Engineer: A tyrosine just past the end of a helix marks this site on an HK97 gp10 family phage protein from Oscillospiraceae.

The target sequence: MSETIPVDGLADAISETLRQYSDDVMDGIKKAEDITAKECKGNLTAASPVGATGKYQKGWKVTVTANTPLKKYTVIHNRQAGLTHLLENGHATRNGGRARAFPHIKPNEEKANAAFETRVEEIIRNGH

The starting nanobody, numbered sequentially rather than by an antibody scheme: QVQLVESGGGLVQPGGSLRLSCVDSRSISRYLLLNWYRQAPGKERELVAALIGSVPVNYADSVKGRFTISRDNAKNTVYLQMRDLKPEDTAVYYCNLNGYGSGSDSPWGQGTQVTVSS

Co-folded model of the target and the binder:
Amino acid sequence: MSETIPVDGLADAISETLRQYSDDVMDGIKKAEDITAKECKGNLTAASPVGATGKYQKGWKVTVTANTPLKKYTVIHNRQAGLTHLLENGHATRNGGRARAFPHIKPNEEKANAAFETRVEEIIRNGH
Amino acid sequence: QVQLVESGGGLVQPGGSLRLSCVDSRSISRYLLLNWYRQAPGKERELVAALIGSVPVNYADSVKGRFTISRDNAKNTVYLQMRDLKPEDTAVYYCNLNGYGSGSDSPWGQGTQVTVSS
Repeated sequence: MSETIPVDGLADAISETLRQYSDDVMDGIKKAEDITAKECKGNLTAASPVGATGKYQKGWKVTVTANTPLKKYTVIHNRQAGLTHLLENGHATRNGGRARAFPHIKPNEEKANAAFETRVEEIIRNGH
Repeated sequence: QVQLVESGGGLVQPGGSLRLSCVDSRSISRYLLLNWYRQAPGKERELVAALIGSVPVNYADSVKGRFTISRDNAKNTVYLQMRDLKPEDTAVYYCNLNGYGSGSDSPWGQGTQVTVSS
């Protein structure tokens, strides 16, 4: 099962609020979402635990799930989907111990949200 | 359970001022879009002011120049400063906060009544 990380962007509430703004602002916000998603993917790659193959670390993908004039939705997921939850939260091992958690998703989601907010503020102030 | 509480309303004469406050049980810094709405009797709820981050992004035409939306993260509060109040501003005022991702929006609170009477 793929675990997806939404990169919040031009969601319905934000789009509705910004309907009066120019096409340049709306386009800028869509670009900011793309930049933020690429940055978040890079940060996830850098922060991911590395196994012998490196497949988990290299498995992050960005997918745009909606893109209309008023809406853009982007998610990040890992091709090794079964590992994301176990690595983030730790898991019980076969011999009764517990493998160590590697928190990497939540911290990078929070960083991406902060970066997106900053980019949106700048676009609104500058008109683009 | 998240609770959102508006306060600061009251009875005021035309030309007066009030400052409304909105406090969420969680930190307001978790939200991207911070809104004030109002609903007068018999009317639909309307957007009054909106803030993204620290940047005001929308005011209803009827309140431009008189109302100011702001936030204070240290006090965990969203404000609506209302000046030069008019009878048509009479309404119940609500804040509504929109965050990142699914399920991150605030619930609606009970609102705070603003009554402007001559």

How do they meet?

Analyst: All structures and outcomes here are computed estimates, not measurements. The binder's CDR1 and CDR2 lie against the target's helices, with CDR2 reaching that tyrosine, Y21, while CDR3 touches target D8, N113 and E117.

Engineer: In the binder, L32 of CDR1 packs against target I14, F116 and E117. In CDR3, Y100 touches target D8 and hydrogen-bonds to N113 and E117, while G101 grazes D8. Would L32I/Y100V/G101N hurt the grip?

Analyst: Yes, predicted binding weakens. The mutant has no reliable placement, so its contacts cannot tell us which change is responsible.

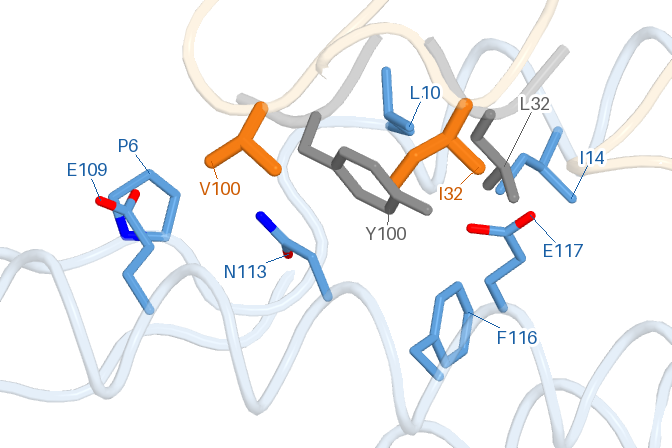
Y100V and L32I near target I14, N113, F116 and E117, with old side chains gray, new ones orange and target residues blue. Throughout, dashed lines are the polar contacts of just the one model drawn; the discussion ignores those that don't recur across predictions.

Engineer: P56 in CDR2 makes no lasting contact. Is the binder improved by P56Y?

Analyst: It appears not; modelled binding worsens and the pose becomes uncertain. Proline's rigidity may hold the neighboring contact residues in position.

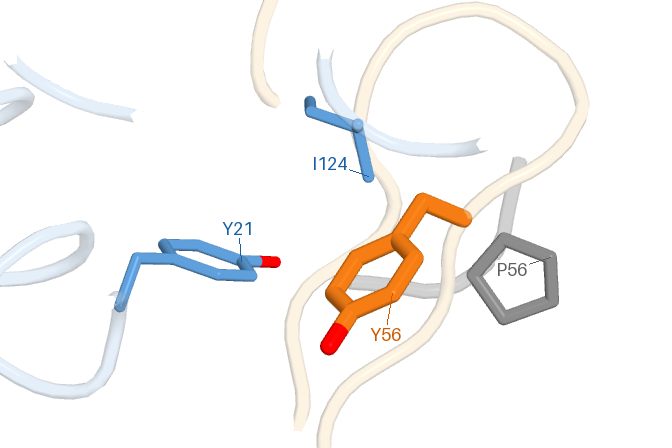
P56Y near target Y21 and I124.

Engineer: L33 in CDR1 rests on target A13, I14 and T17. Does L33W reduce the hold?

Analyst: Yes, the expected hold is reduced, with no dependable pose. Tryptophan is probably too bulky against this helix.

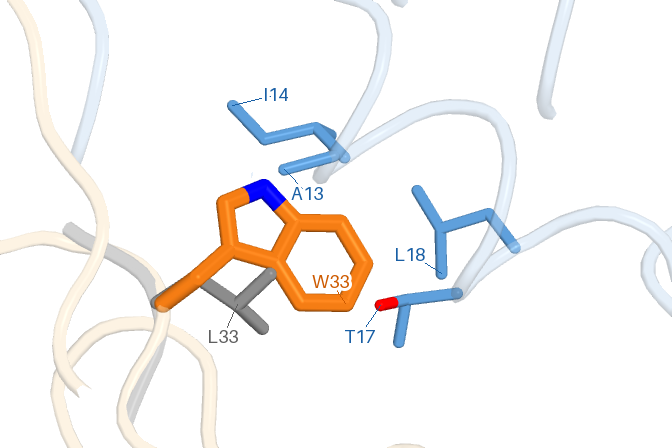
L33W laid onto the earlier pose, near target A13, I14, T17 and L18.

Engineer: Say whether G101S, at the glycine grazing target D8, hurts or helps.

Analyst: It helps predicted binding and becomes the incumbent, the design to beat. S101 packs against target P6, and binder S54 gains a hydrogen bond to target E121. A small side chain may anchor CDR3 without crowding it.

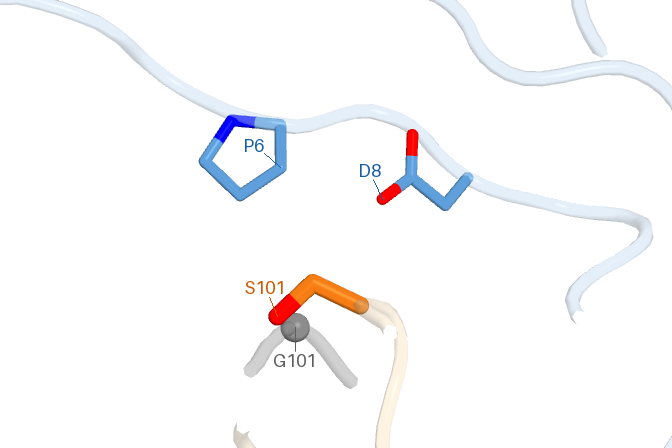
G101S near target P6 and D8.

Engineer: In CDR2, G53 skims target E117 and E121, S54 hydrogen-bonds to E121 and R125, and N58 brushes T17. Would G53L/S54I/N58S hurt?

Analyst: Yes, predicted binding falls sharply, and no convincing pose emerges. Crowding at 53 and losing the hydroxyl at 54 are both plausible causes.

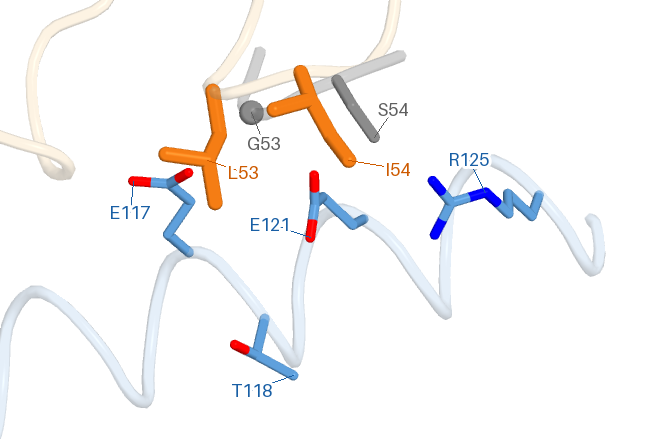
G53L and S54I laid onto the earlier pose, near target E117, E121 and R125.

Engineer: Is the binder improved by G53N/S54T, polar changes facing those same charged residues?

Analyst: It appears not; computed binding is far worse, again without a trustworthy pose. Threonine keeps a hydroxyl, so size or backbone shape may matter in this turn.

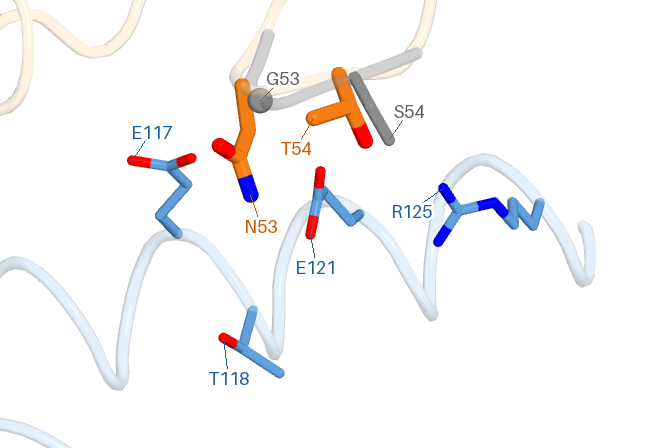
G53N and S54T laid onto the earlier pose, near target E117, E121 and R125.

Engineer: L34 in CDR1 has no steady contact. Y100 now lies against target N113 and F116 and hydrogen-bonds to E117. Does L34K/Y100V reduce the hold?

Analyst: No, the predicted hold becomes much firmer, making this the incumbent. V100 packs against target D8 and I14 and forms a backbone-to-backbone hydrogen bond with G9, while binder S102 reaches target Y73. The smaller valine may let CDR3 settle against the target's N-terminal loop. K34 makes no steady contact, but Y100V also appeared in a weaker mutant, so neither change earns sole credit.

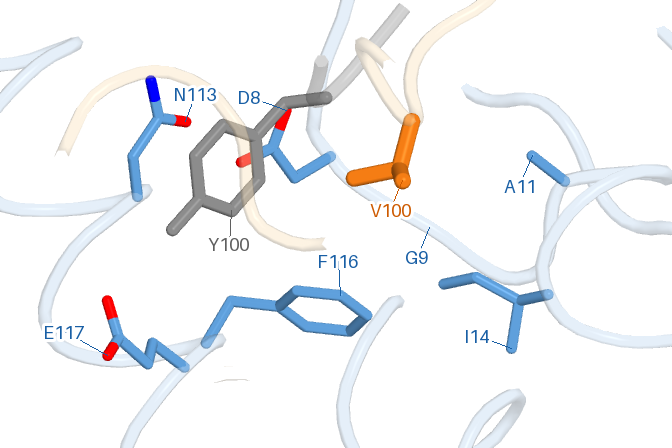
Y100V near target D8, G9, I14, N113 and F116.

Engineer: S104 in CDR3 has no regular partner on the target. Say whether S104G hurts or helps.

Analyst: Neither, in the prediction, so the incumbent stays. G104 also stays clear. Binder V100 loses its bond to target G9 while other packing appears, suggesting that this bond is replaceable.

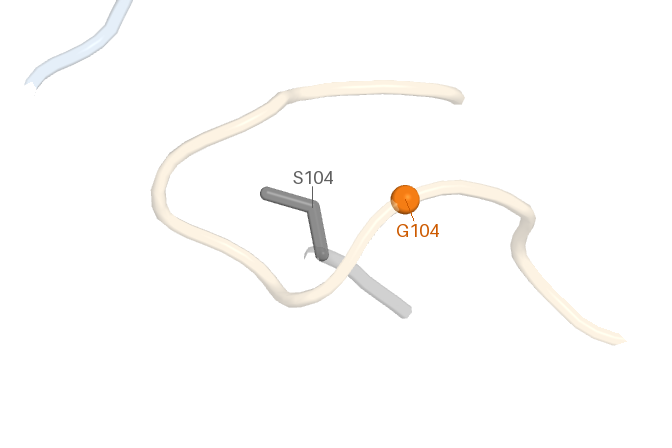
S104G, with no target residue close enough to draw.

Engineer: G53 still skims target E117 and E121, and V57 in CDR2 packs against L18 and I124. Would G53A/V57E hurt?

Analyst: Yes, modelled binding weakens greatly. The binder shifts, with A53 against target E117 and E121, and E57 hydrogen-bonding to Q20 and Y21. New salt bridges form elsewhere, but apparently cannot repay the lost hydrophobic packing at 57 and 100.

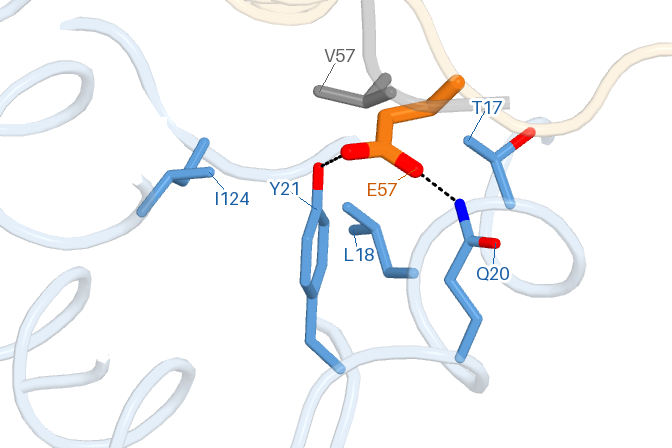
V57E near target L18, Q20, Y21 and I124.

Engineer: N98 in CDR3 touches target A13. Is the binder improved by N98G?

Analyst: It appears not; predicted binding is about the same, and N98 stays. Glycine gives up that contact while other packing rearranges, so it probably contributes little.

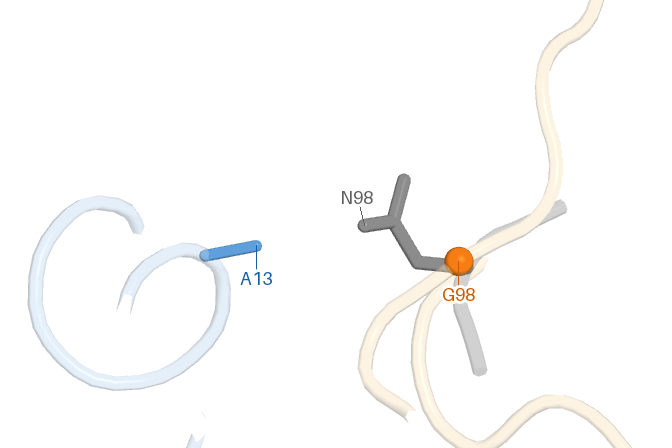
N98G near target A13.

Engineer: V55 in CDR2 leans on target E121, and S102 in CDR3 on Y73. Does V55S/S102Y reduce the hold?

Analyst: Yes, the computed hold is reduced. S55 hydrogen-bonds to target E121 and Y102 still meets Y73, but binder I52 trades target I124 for V120. An exposed hydrogen bond competes with water and may not replace valine's packing, though either change could be responsible.

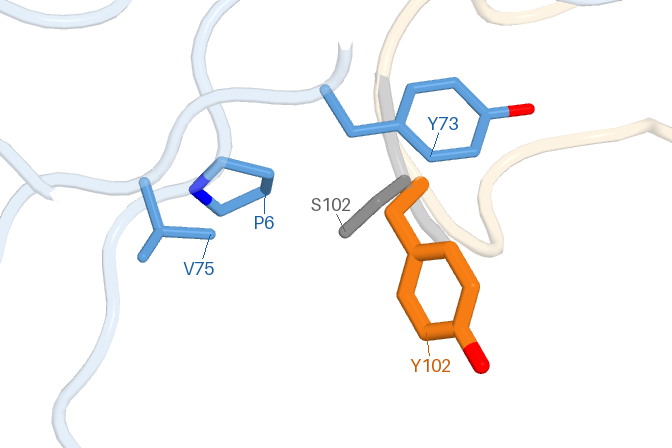
S102Y near target P6, Y73 and V75.

Engineer: R30 in CDR1 lacks a steady contact, A50 in CDR2 grazes target T17, and N98 touches A13. Say whether R30H/A50N/N98T hurts or helps.

Analyst: It helps, as predicted here, and becomes the incumbent. The new side chains make little or no contact, but binder I52 and V57 gain packing on target T17, and V55 on R125. The benefit may be indirect; the contacts single out no one change.

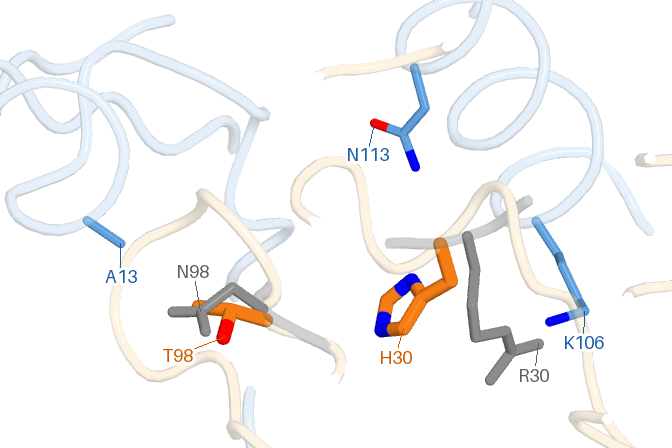
N98T and R30H near target A13, K106 and N113.

Engineer: L33 now rests on target A13 and T17. Would L33S hurt?

Analyst: Yes, expected binding drops steeply, with no credible pose. Serine is probably too small and polar to cover that patch.

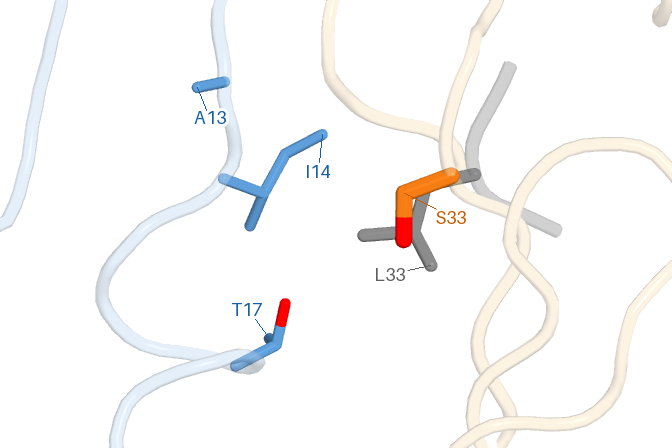
L33S near target A13, I14 and T17.

Engineer: V100 contacts target D8, G9, A11 and I14, while S101 meets P6 and S102 meets Y73. Is the binder improved by V100F/S101F/S102L?

Analyst: It appears not; predicted binding is much worse. The pose shifts, both phenylalanines move to the surface around target N113, and L102 loses contact. Together, the larger side chains seem to pull CDR3 off the N-terminal loop.

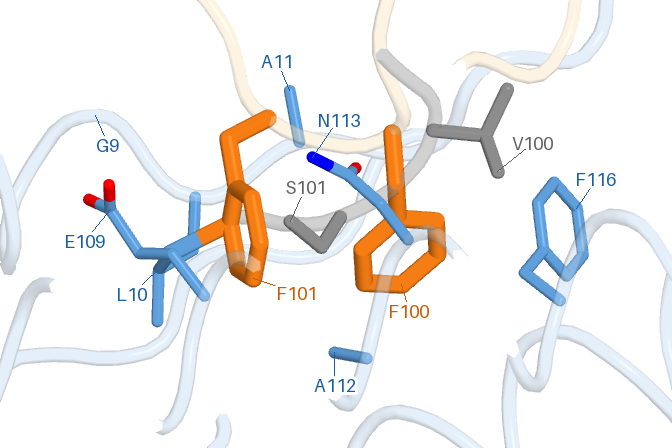
V100F and S101F near target E109, N113 and F116, with the old binder laid onto the new pose.

Engineer: Does L33E, at the leucine covering target A13 and T17, reduce the hold?

Analyst: Yes, the modelled hold is greatly reduced, and the placement is unreliable. Burying a charge against this largely nonpolar patch is likely costly.

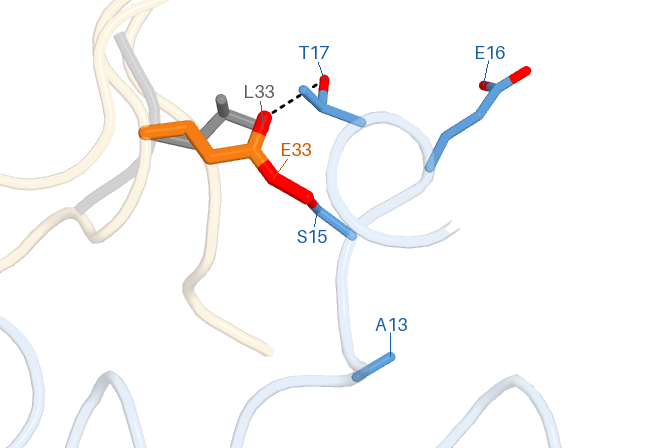
L33E near target A13, E16 and T17.

Engineer: With L33 on that patch and V100 bonded to target G9, say whether L33M/V100P hurts or helps.

Analyst: It hurts badly in the prediction. M33 covers target A13, I14 and T17. P100 makes a backbone bond with target A11 in place of G9, and binder S101 loses target P6. Proline lacks a backbone NH and may distort the loop, but methionine could share the blame.

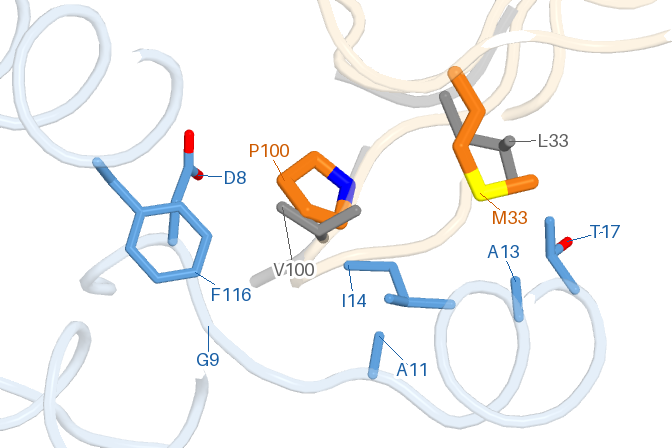
V100P and L33M near target G9, A11, A13 and T17.

Engineer: S54 hydrogen-bonds to target E121 and R125. Would S54L hurt?

Analyst: Yes, predicted binding weakens sharply. Leucine keeps the backbone bond to target E121 but loses both side-chain bonds, and binder R71 loses its salt bridge to E121. This lone change suggests that serine's small, polar side chain matters.

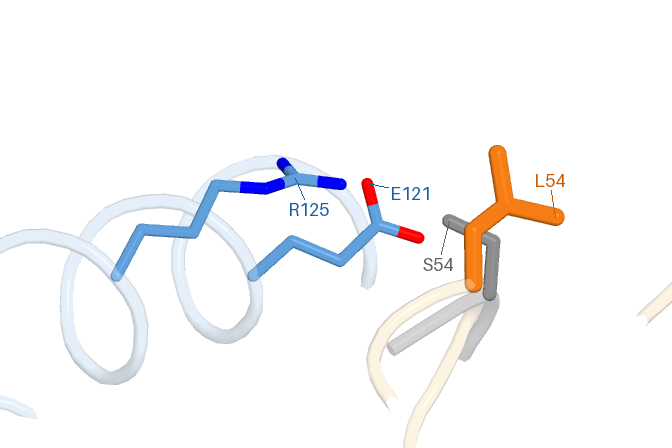
S54L near target E121 and R125.

Engineer: Which design is best overall?

Analyst: The one carrying R30H/L34K/A50N/N98T/Y100V/G101S, with a confident modelled interface and far better predicted binding than the start.

Its sequence: QVQLVESGGGLVQPGGSLRLSCVDSRSISHYLLKNWYRQAPGKERELVANLIGSVPVNYADSVKGRFTISRDNAKNTVYLQMRDLKPEDTAVYYCNLTGVSSGSDSPWGQGTQVTVSS

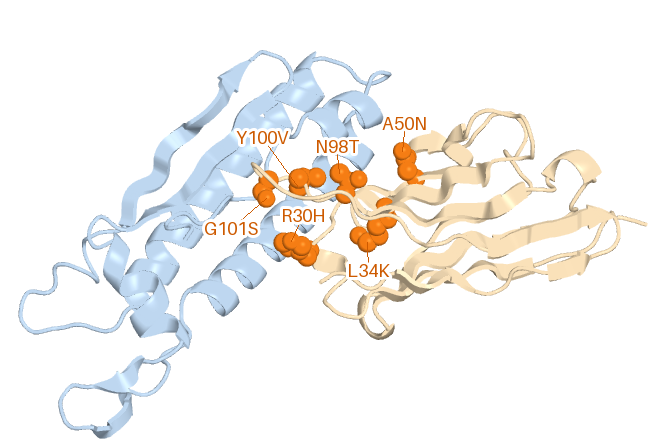
The final complex, with the target pale blue, the binder pale orange and side chains that differ from the start as orange spheres.

Engineer: What does this target want from a binder?

Analyst: The predictions favor medium-sized hydrophobic side chains on its helices: binder L32 on target F116, L33 on A13 and T17, and I52 and V57 around L18. Target E121 suits polar partners, with binder S54 also bonding to R125 and framework R71 also pairing with E117, while V55 packs alongside. In CDR3, they favor compact V100, S101 and S102 against the target's N-terminal loop and Y73.

They also favor keeping the binder's P56 and G53, though G53 changes only in combinations. They disfavor large, small polar or charged replacements at 33, a hydrophobe at 54, and mutants that put charge at 57 or bulk across 100 to 102.